# Mutations in a minibinder against the head-to-tail stopper

The target is the head-to-tail stopper.

Target sequence: MNAADAIAAAWFVWPVSVQRHAGEGPYEPAFDPAVTVLGKITTKRKLVKAADGSEVISEARVSMHVNTLTIPVGSLVTFPPEFGGRTAVVLAEQRHDDGNGLTPNFYSIDLT

Starting binder sequence: MSEEEYLYFKSSFEELHRNTVLLIEKKKKELKEDDSDLEDEIEEYEEMAVFMVKFFKRIERDYLRSQLQ

The predicted pose of the binder on its target:
Amino acid sequence: MNAADAIAAAWFVWPVSVQRHAGEGPYEPAFDPAVTVLGKITTKRKLVKAADGSEVISEARVSMHVNTLTIPVGSLVTFPPEFGGRTAVVLAEQRHDDGNGLTPNFYSIDLT
Amino acid sequence: MSEEEYLYFKSSFEELHRNTVLLIEKKKKELKEDDSDLEDEIEEYEEMAVFMVKFFKRIERDYLRSQLQ
């Protein structure tokens, strides 16, 4: 195991339950079945722009392995009990990849 | 772990940490007012860099203790 793998395994340790937004039904959005993703949870308030251009407050950020399958805006994330067990909505997502593997890379989402 | 494994891991870890510190410096030079996404990215890397040092110090301590037994 190399240093980057060792750091990632020790950094991204909190299980979150992710239901990826899959589309819109006639009365409510549709989601994929829940899957567990390991991440680092940061509780921090931040002003973000929603998809419709309105400004909303993000209450948390989750950072994950850079190869995490995209978690689209509108997806649901349920925190572990240590963080209140609440379900939040993805407001924004960013992938931080240097393309050469020389630094730690990560994927992050901002949540309600 | 063997001495060879330890020295390889130590070298790889020092390179990763050095590159992370350099990346932080580069991104801070690119930072402009009102770029909260870049600010969050820099903060994440800074926290990672601190964690890297603490993480390796525990490994080094445990390795050195194993050599005294």

All structures and changes in binding described here are computed, and none has been checked by measurement.

## Glutamate in place of Ser36, valine in place of Met52

This mutant changes two residues in the binder's second helix: Ser36, which grazes target Lys46, and Met52, which rests against target Ile7 and Pro104. The prediction is essentially unchanged, so the starting design remains the parent sequence. Glu36 lies against Lys46 and hydrogen-bonds to the backbone of target Leu47, while Val52 reaches only Ile7. Gains and losses may cancel.

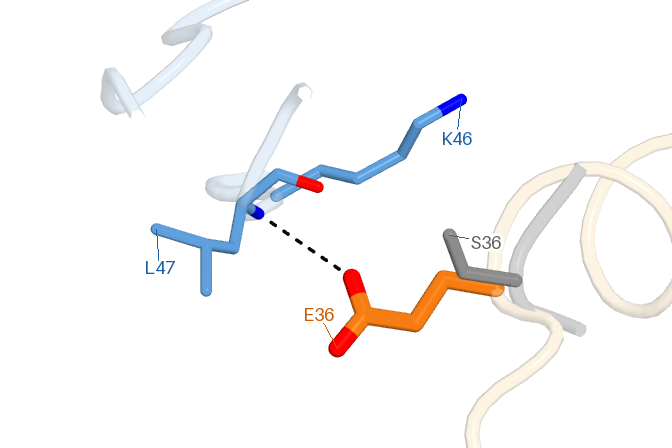
Glutamate (orange) in place of Ser36 (gray), with target Lys46 and Leu47 (blue). Dashes in these pictures mark polar contacts in a single prediction; only those that persist from model to model count as bonds in the text.

## Asparagine in place of Asp37

Binder Asp37 forms a salt bridge with target Lys46 but also sits near the like charge of target Asp110. The mutation is favored by the calculation and joins the parent sequence. Asn37 hydrogen-bonds to Lys46, so the neutral amide probably relieves repulsion while preserving a polar contact.

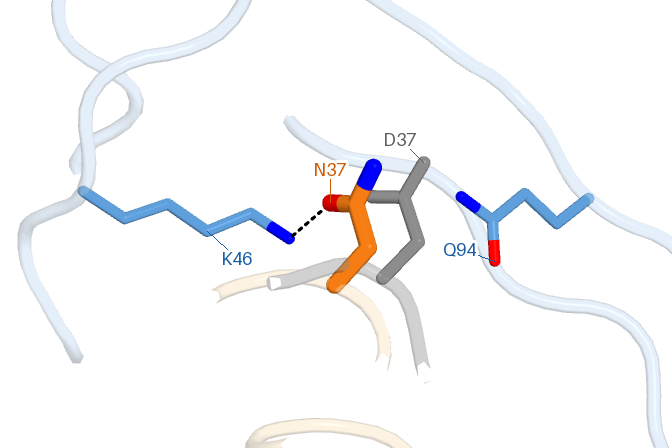
Asparagine in place of Asp37, with target Lys46 and Gln94.

## Glutamate in place of Ser12

Ser12, in the binder's first helix, only brushes target Ala3. The mutant comes out level in the prediction and is set aside. Glu12 meets target Asn2 and hydrogen-bonds to the Ala3 backbone, with no evident benefit.

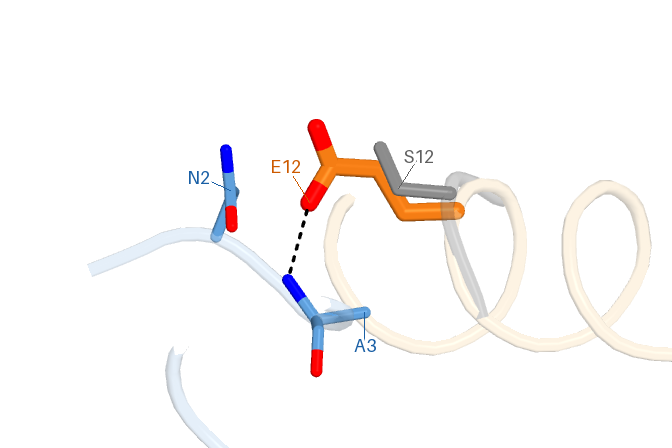
Glutamate in place of Ser12, with target Asn2 and Ala3.

## Asparagine in place of Asp40

Binder Asp40 makes salt bridges to target Lys44, Lys46 and Arg61, close to target Asp110. The mutant is predicted to bind better and becomes the parent sequence.

Asn40 stays against Lys46 and hydrogen-bonds to the backbone of target Leu47. Elsewhere, binder Ser12 gains a hydrogen bond to the target Ala3 backbone, while binder Glu44 and Glu47 lose some polar contacts. Backbone bonding and reduced repulsion from Asp110 may outweigh the lost salt bridges.

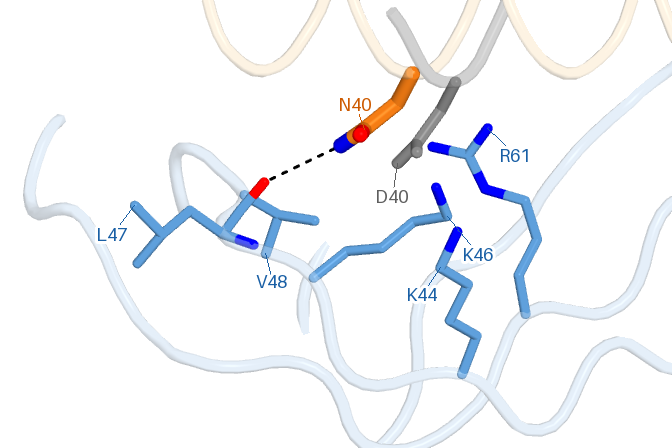
Asparagine in place of Asp40, with target Lys44, Lys46, Leu47, Val48 and Arg61.

## Alanine in place of Glu44

Binder Glu44 pairs with target Arg61, hydrogen-bonds to target Ser63 and Ser108, and leans on target Phe106. The calculation disfavors the mutation, and it is dropped. Ala44 retains only the Phe106 contact, which suggests that the carboxylate's polar network matters.

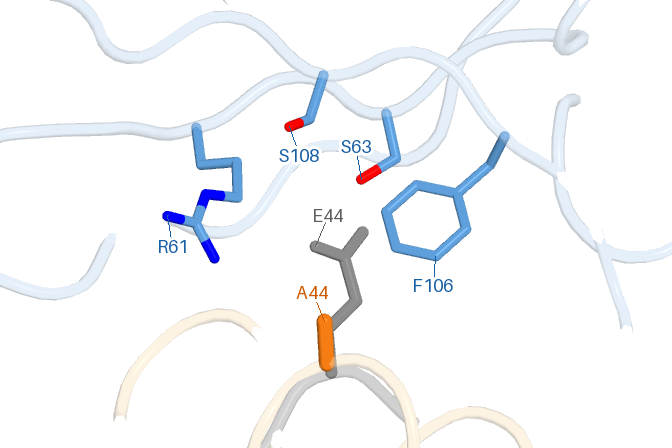
Alanine in place of Glu44, with target Arg61, Ser63, Phe106 and Ser108.

## Alanine in place of Ser12

In the current parent sequence, Ser12 hydrogen-bonds to the backbone of target Ala3. Alanine comes out behind in the prediction, so serine stays. Ala12 hardly reaches Ala3, and binder Phe9 loses contact with target Asn2 and Ala6. A polar side chain may help seat this end of the helix, although gaining the backbone bond through glutamate brings no advantage.

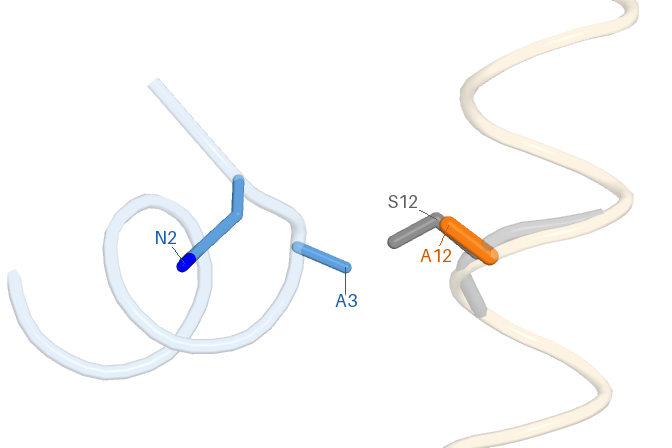
Alanine in place of Ser12, with target Asn2 and Ala3.

## Glutamine in place of Ser12, glycine in place of Asp34

Binder Ser12 bonds to the target Ala3 backbone, while Asp34, in the binder's loop, skims target Glu55. The calculation shows no real preference, and neither mutation is kept. Gln12 preserves the hydrogen bond and touches target Asn2, consistent with several polar residues serving here. Gly34 remains at the fringe of Glu55.

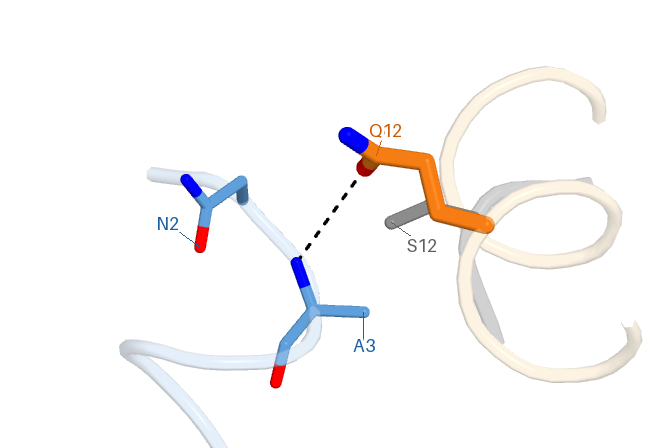
Glutamine in place of Ser12, with target Asn2 and Ala3.

## Arginine in place of Asp34

This mutation reverses the charge of binder Asp34, which has only glancing contact with target Glu55. Predicted binding is about the same, and the parent sequence stands. Arg34 finds no lasting partner, so the position is probably too peripheral for charge to matter.

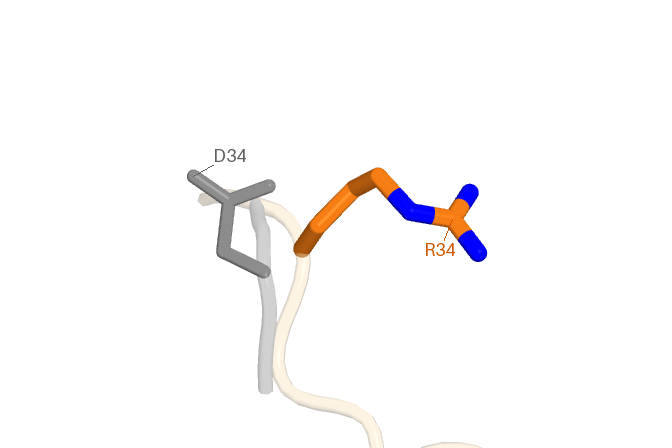
Arginine in place of Asp34, with no target residue near enough to show.

## Tryptophan in place of Met52

Binder Met52 fits against target Ile7 and Pro104. Tryptophan is predicted to destabilize the complex severely and is rejected. Trp52 touches the same residues, and binder Ser36 loses a hydrogen bond to the target Leu47 backbone. The contacts alone do not explain so large an effect, but the rigid indole may be too bulky for a space that accepts methionine or valine.

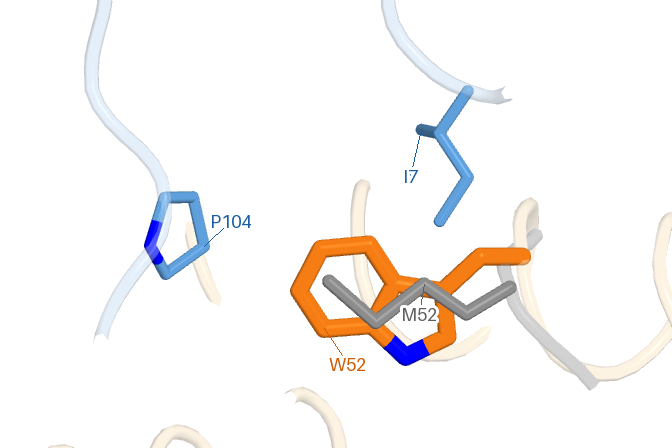
Tryptophan in place of Met52, with target Ile7 and Pro104.

## Glutamate in place of Asn19

Binder Asn19 lies against target Leu102 and hydrogen-bonds to its backbone. The mutant is predicted to bind worse and is discarded. Glu19 still touches Leu102 but loses the bond, plausibly because a carboxylate cannot donate a hydrogen bond as an amide can. Binder Ser12 and Ser36 also lose their bonds to the target backbone.

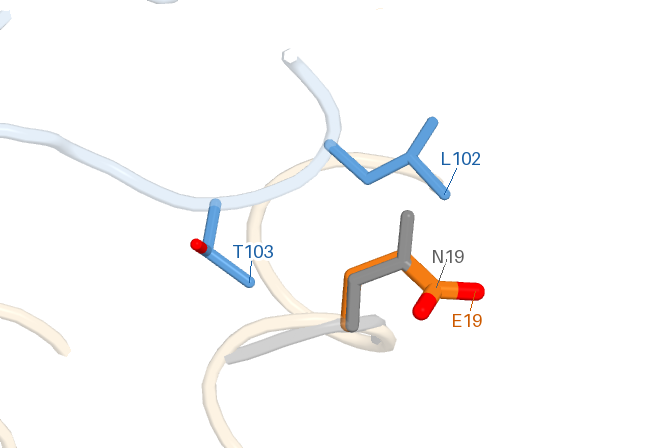
Glutamate in place of Asn19, with target Leu102 and Thr103.

## Phenylalanine in place of Met48

Binder Met48 sits among target Trp11, Pro104 and Phe106. Phenylalanine is neither favored nor disfavored by the calculation and is not adopted. Phe48 trades Phe106 for target Ile7, and binder Met52 loses touch with Pro104. The hydrophobic packing seems rearranged without being improved.

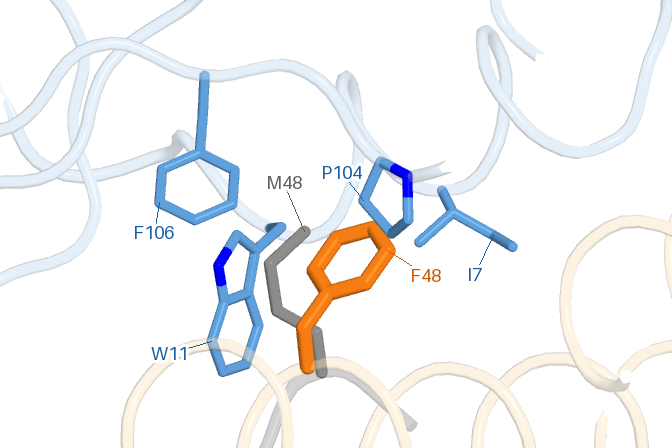
Phenylalanine in place of Met48, with target Ile7, Trp11, Pro104 and Phe106.

## Histidine in place of Ser36, isoleucine in place of Met48

Binder Ser36 now touches target Leu47 and hydrogen-bonds to its backbone and to target Glu55. Binder Met48 contacts target Trp11, Pro104 and Phe106. This mutant comes out ahead in the prediction, and both mutations enter the parent sequence.

His36 gives up the backbone bond but lies against both Leu47 and Glu55, still bonding to the latter. Ile48 keeps methionine's partners, and the backbone of binder Asn40 gains a hydrogen bond to target Arg61. Histidine's broader surface or isoleucine's lower flexibility could help, but their effects cannot be separated.

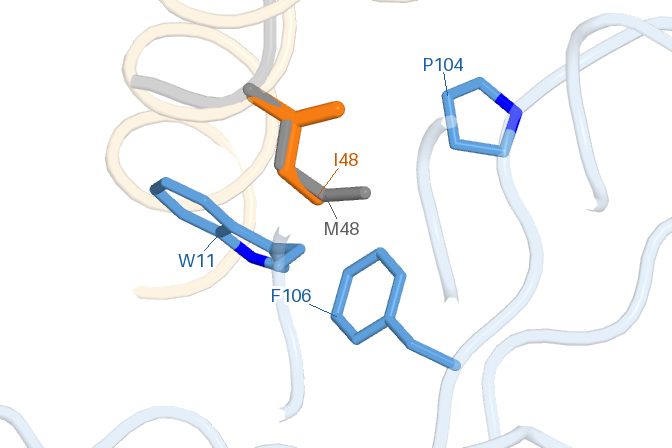
Isoleucine in place of Met48, with target Trp11, Pro104 and Phe106.

## Methionine in place of Phe13, serine in place of Glu15

On the binder's first helix, Phe13 rests on target Ile7 and Glu15 scarcely meets target Leu102. The prediction hardly moves, so the parent sequence is retained. Met13 reaches target Ala3 as well as Ile7, while Ser15 makes no persistent contact.

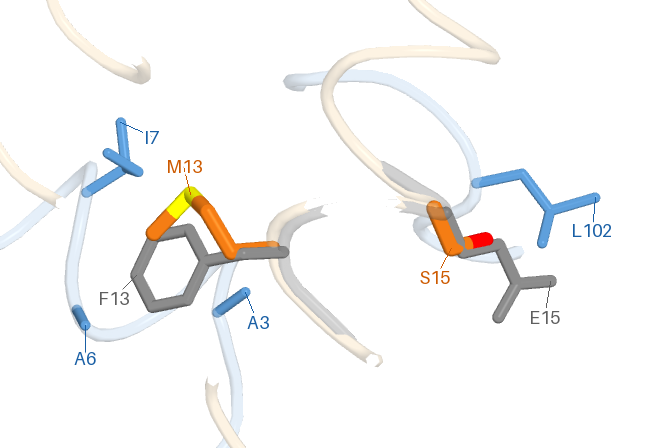
Methionine in place of Phe13 and serine in place of Glu15, with target Ala3, Ala6, Ile7 and Leu102.

## Methionine in place of Phe13

Here only binder Phe13, the neighbor of target Ile7, is changed. The mutant is predicted to bind about as well as the parent sequence and is not carried forward. Met13 again spans target Ala3 and Ile7, suggesting that either hydrophobic side chain covers this patch adequately.

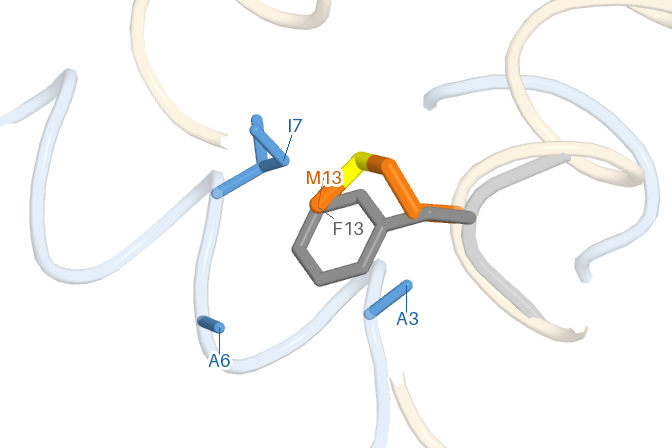
Methionine in place of Phe13, with target Ala3, Ala6 and Ile7.

## Arginine in place of Thr20, lysine in place of Glu44

Binder Thr20 sits against target Pro104, and binder Glu44 engages target Arg61, Ser63, Phe106 and Ser108. The pair is strongly disfavored by the calculation and is dropped. The binder cannot be placed reliably, so its new contacts are unknown. Lys44 on the binder might repel Arg61, and Arg20 might crowd Pro104, but neither can be singled out.

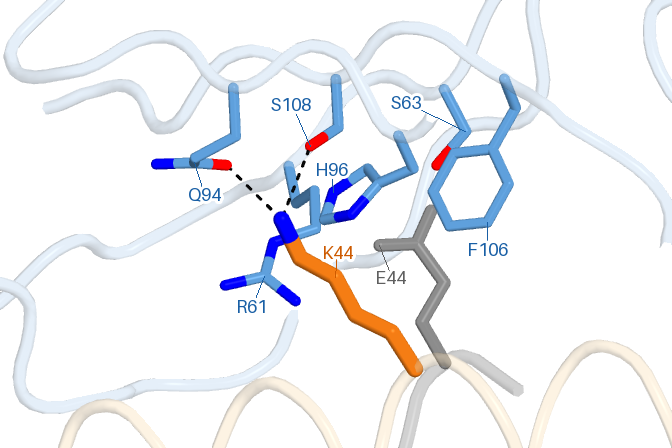
Lysine in place of Glu44, with target Arg61, Ser63, Gln94, His96, Phe106 and Ser108.

## Glycine in place of Asp34

Binder Asp34 has no stable target partner in the current parent sequence. Glycine makes no appreciable difference to the prediction, and aspartate stays. Gly34 merely grazes target Glu55, again suggesting that this loop position contributes little.

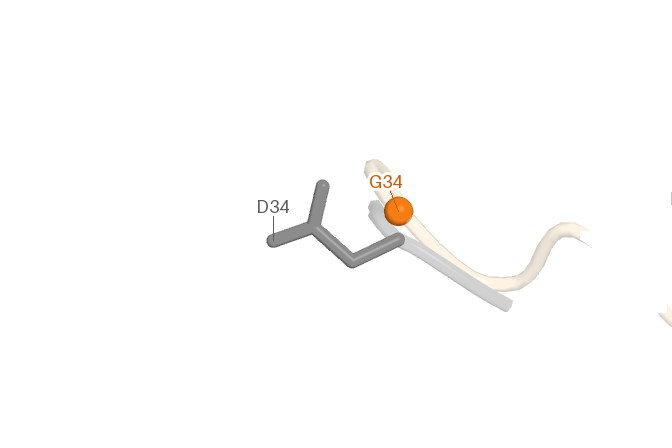
Glycine in place of Asp34, with no target residue near enough to show.

## The resulting design

The best design carries histidine in place of Ser36, asparagine in place of both Asp37 and Asp40, and isoleucine in place of Met48. It is predicted to bind far better than the starting design, and its interface is modelled with confidence.

Final binder sequence: MSEEEYLYFKSSFEELHRNTVLLIEKKKKELKEDDHNLENEIEEYEEIAVFMVKFFKRIERDYLRSQLQ

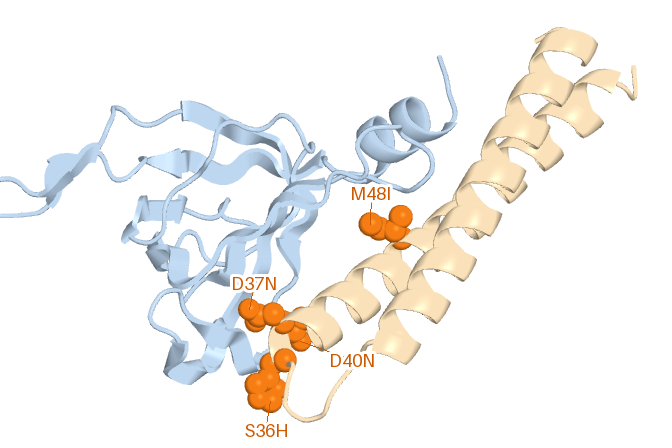
The whole final complex, with the target pale blue, the binder pale orange and the mutated side chains as orange spheres.

## What this target wants from a binder

The predictions favor a hydrophobic face over target Ala6, Ile7, Ala10, Trp11, Pro104 and Phe106. Binder Phe9, Phe13, Tyr45, Ile48, Phe51, Met52 and Phe55 supply it, with Leu16, Thr20 and Leu23 alongside, though most of these are not varied. Position 13 accepts phenylalanine or methionine, and position 48 accepts methionine, phenylalanine or isoleucine. Position 52 appears to need moderate size, and tryptophan should be avoided there.

Near target Lys46 and Asp110, the calculation prefers neutral asparagine to aspartate at binder positions 37 and 40, even at the cost of salt bridges. In the final model these amides bond to the backbones of target Lys49 and Leu47, respectively, beside binder His36. Binder position 44, by contrast, does best with glutamate facing target Arg61, Ser63 and Ser108. Alanine there is disfavored, and lysine combined with arginine at position 20 much more so.

On the binder's first helix, the predictions favor side chains that bond to the target backbone: asparagine over glutamate at position 19, and a polar residue over alanine at position 12. Changes at loop position 34 bring no predicted gain.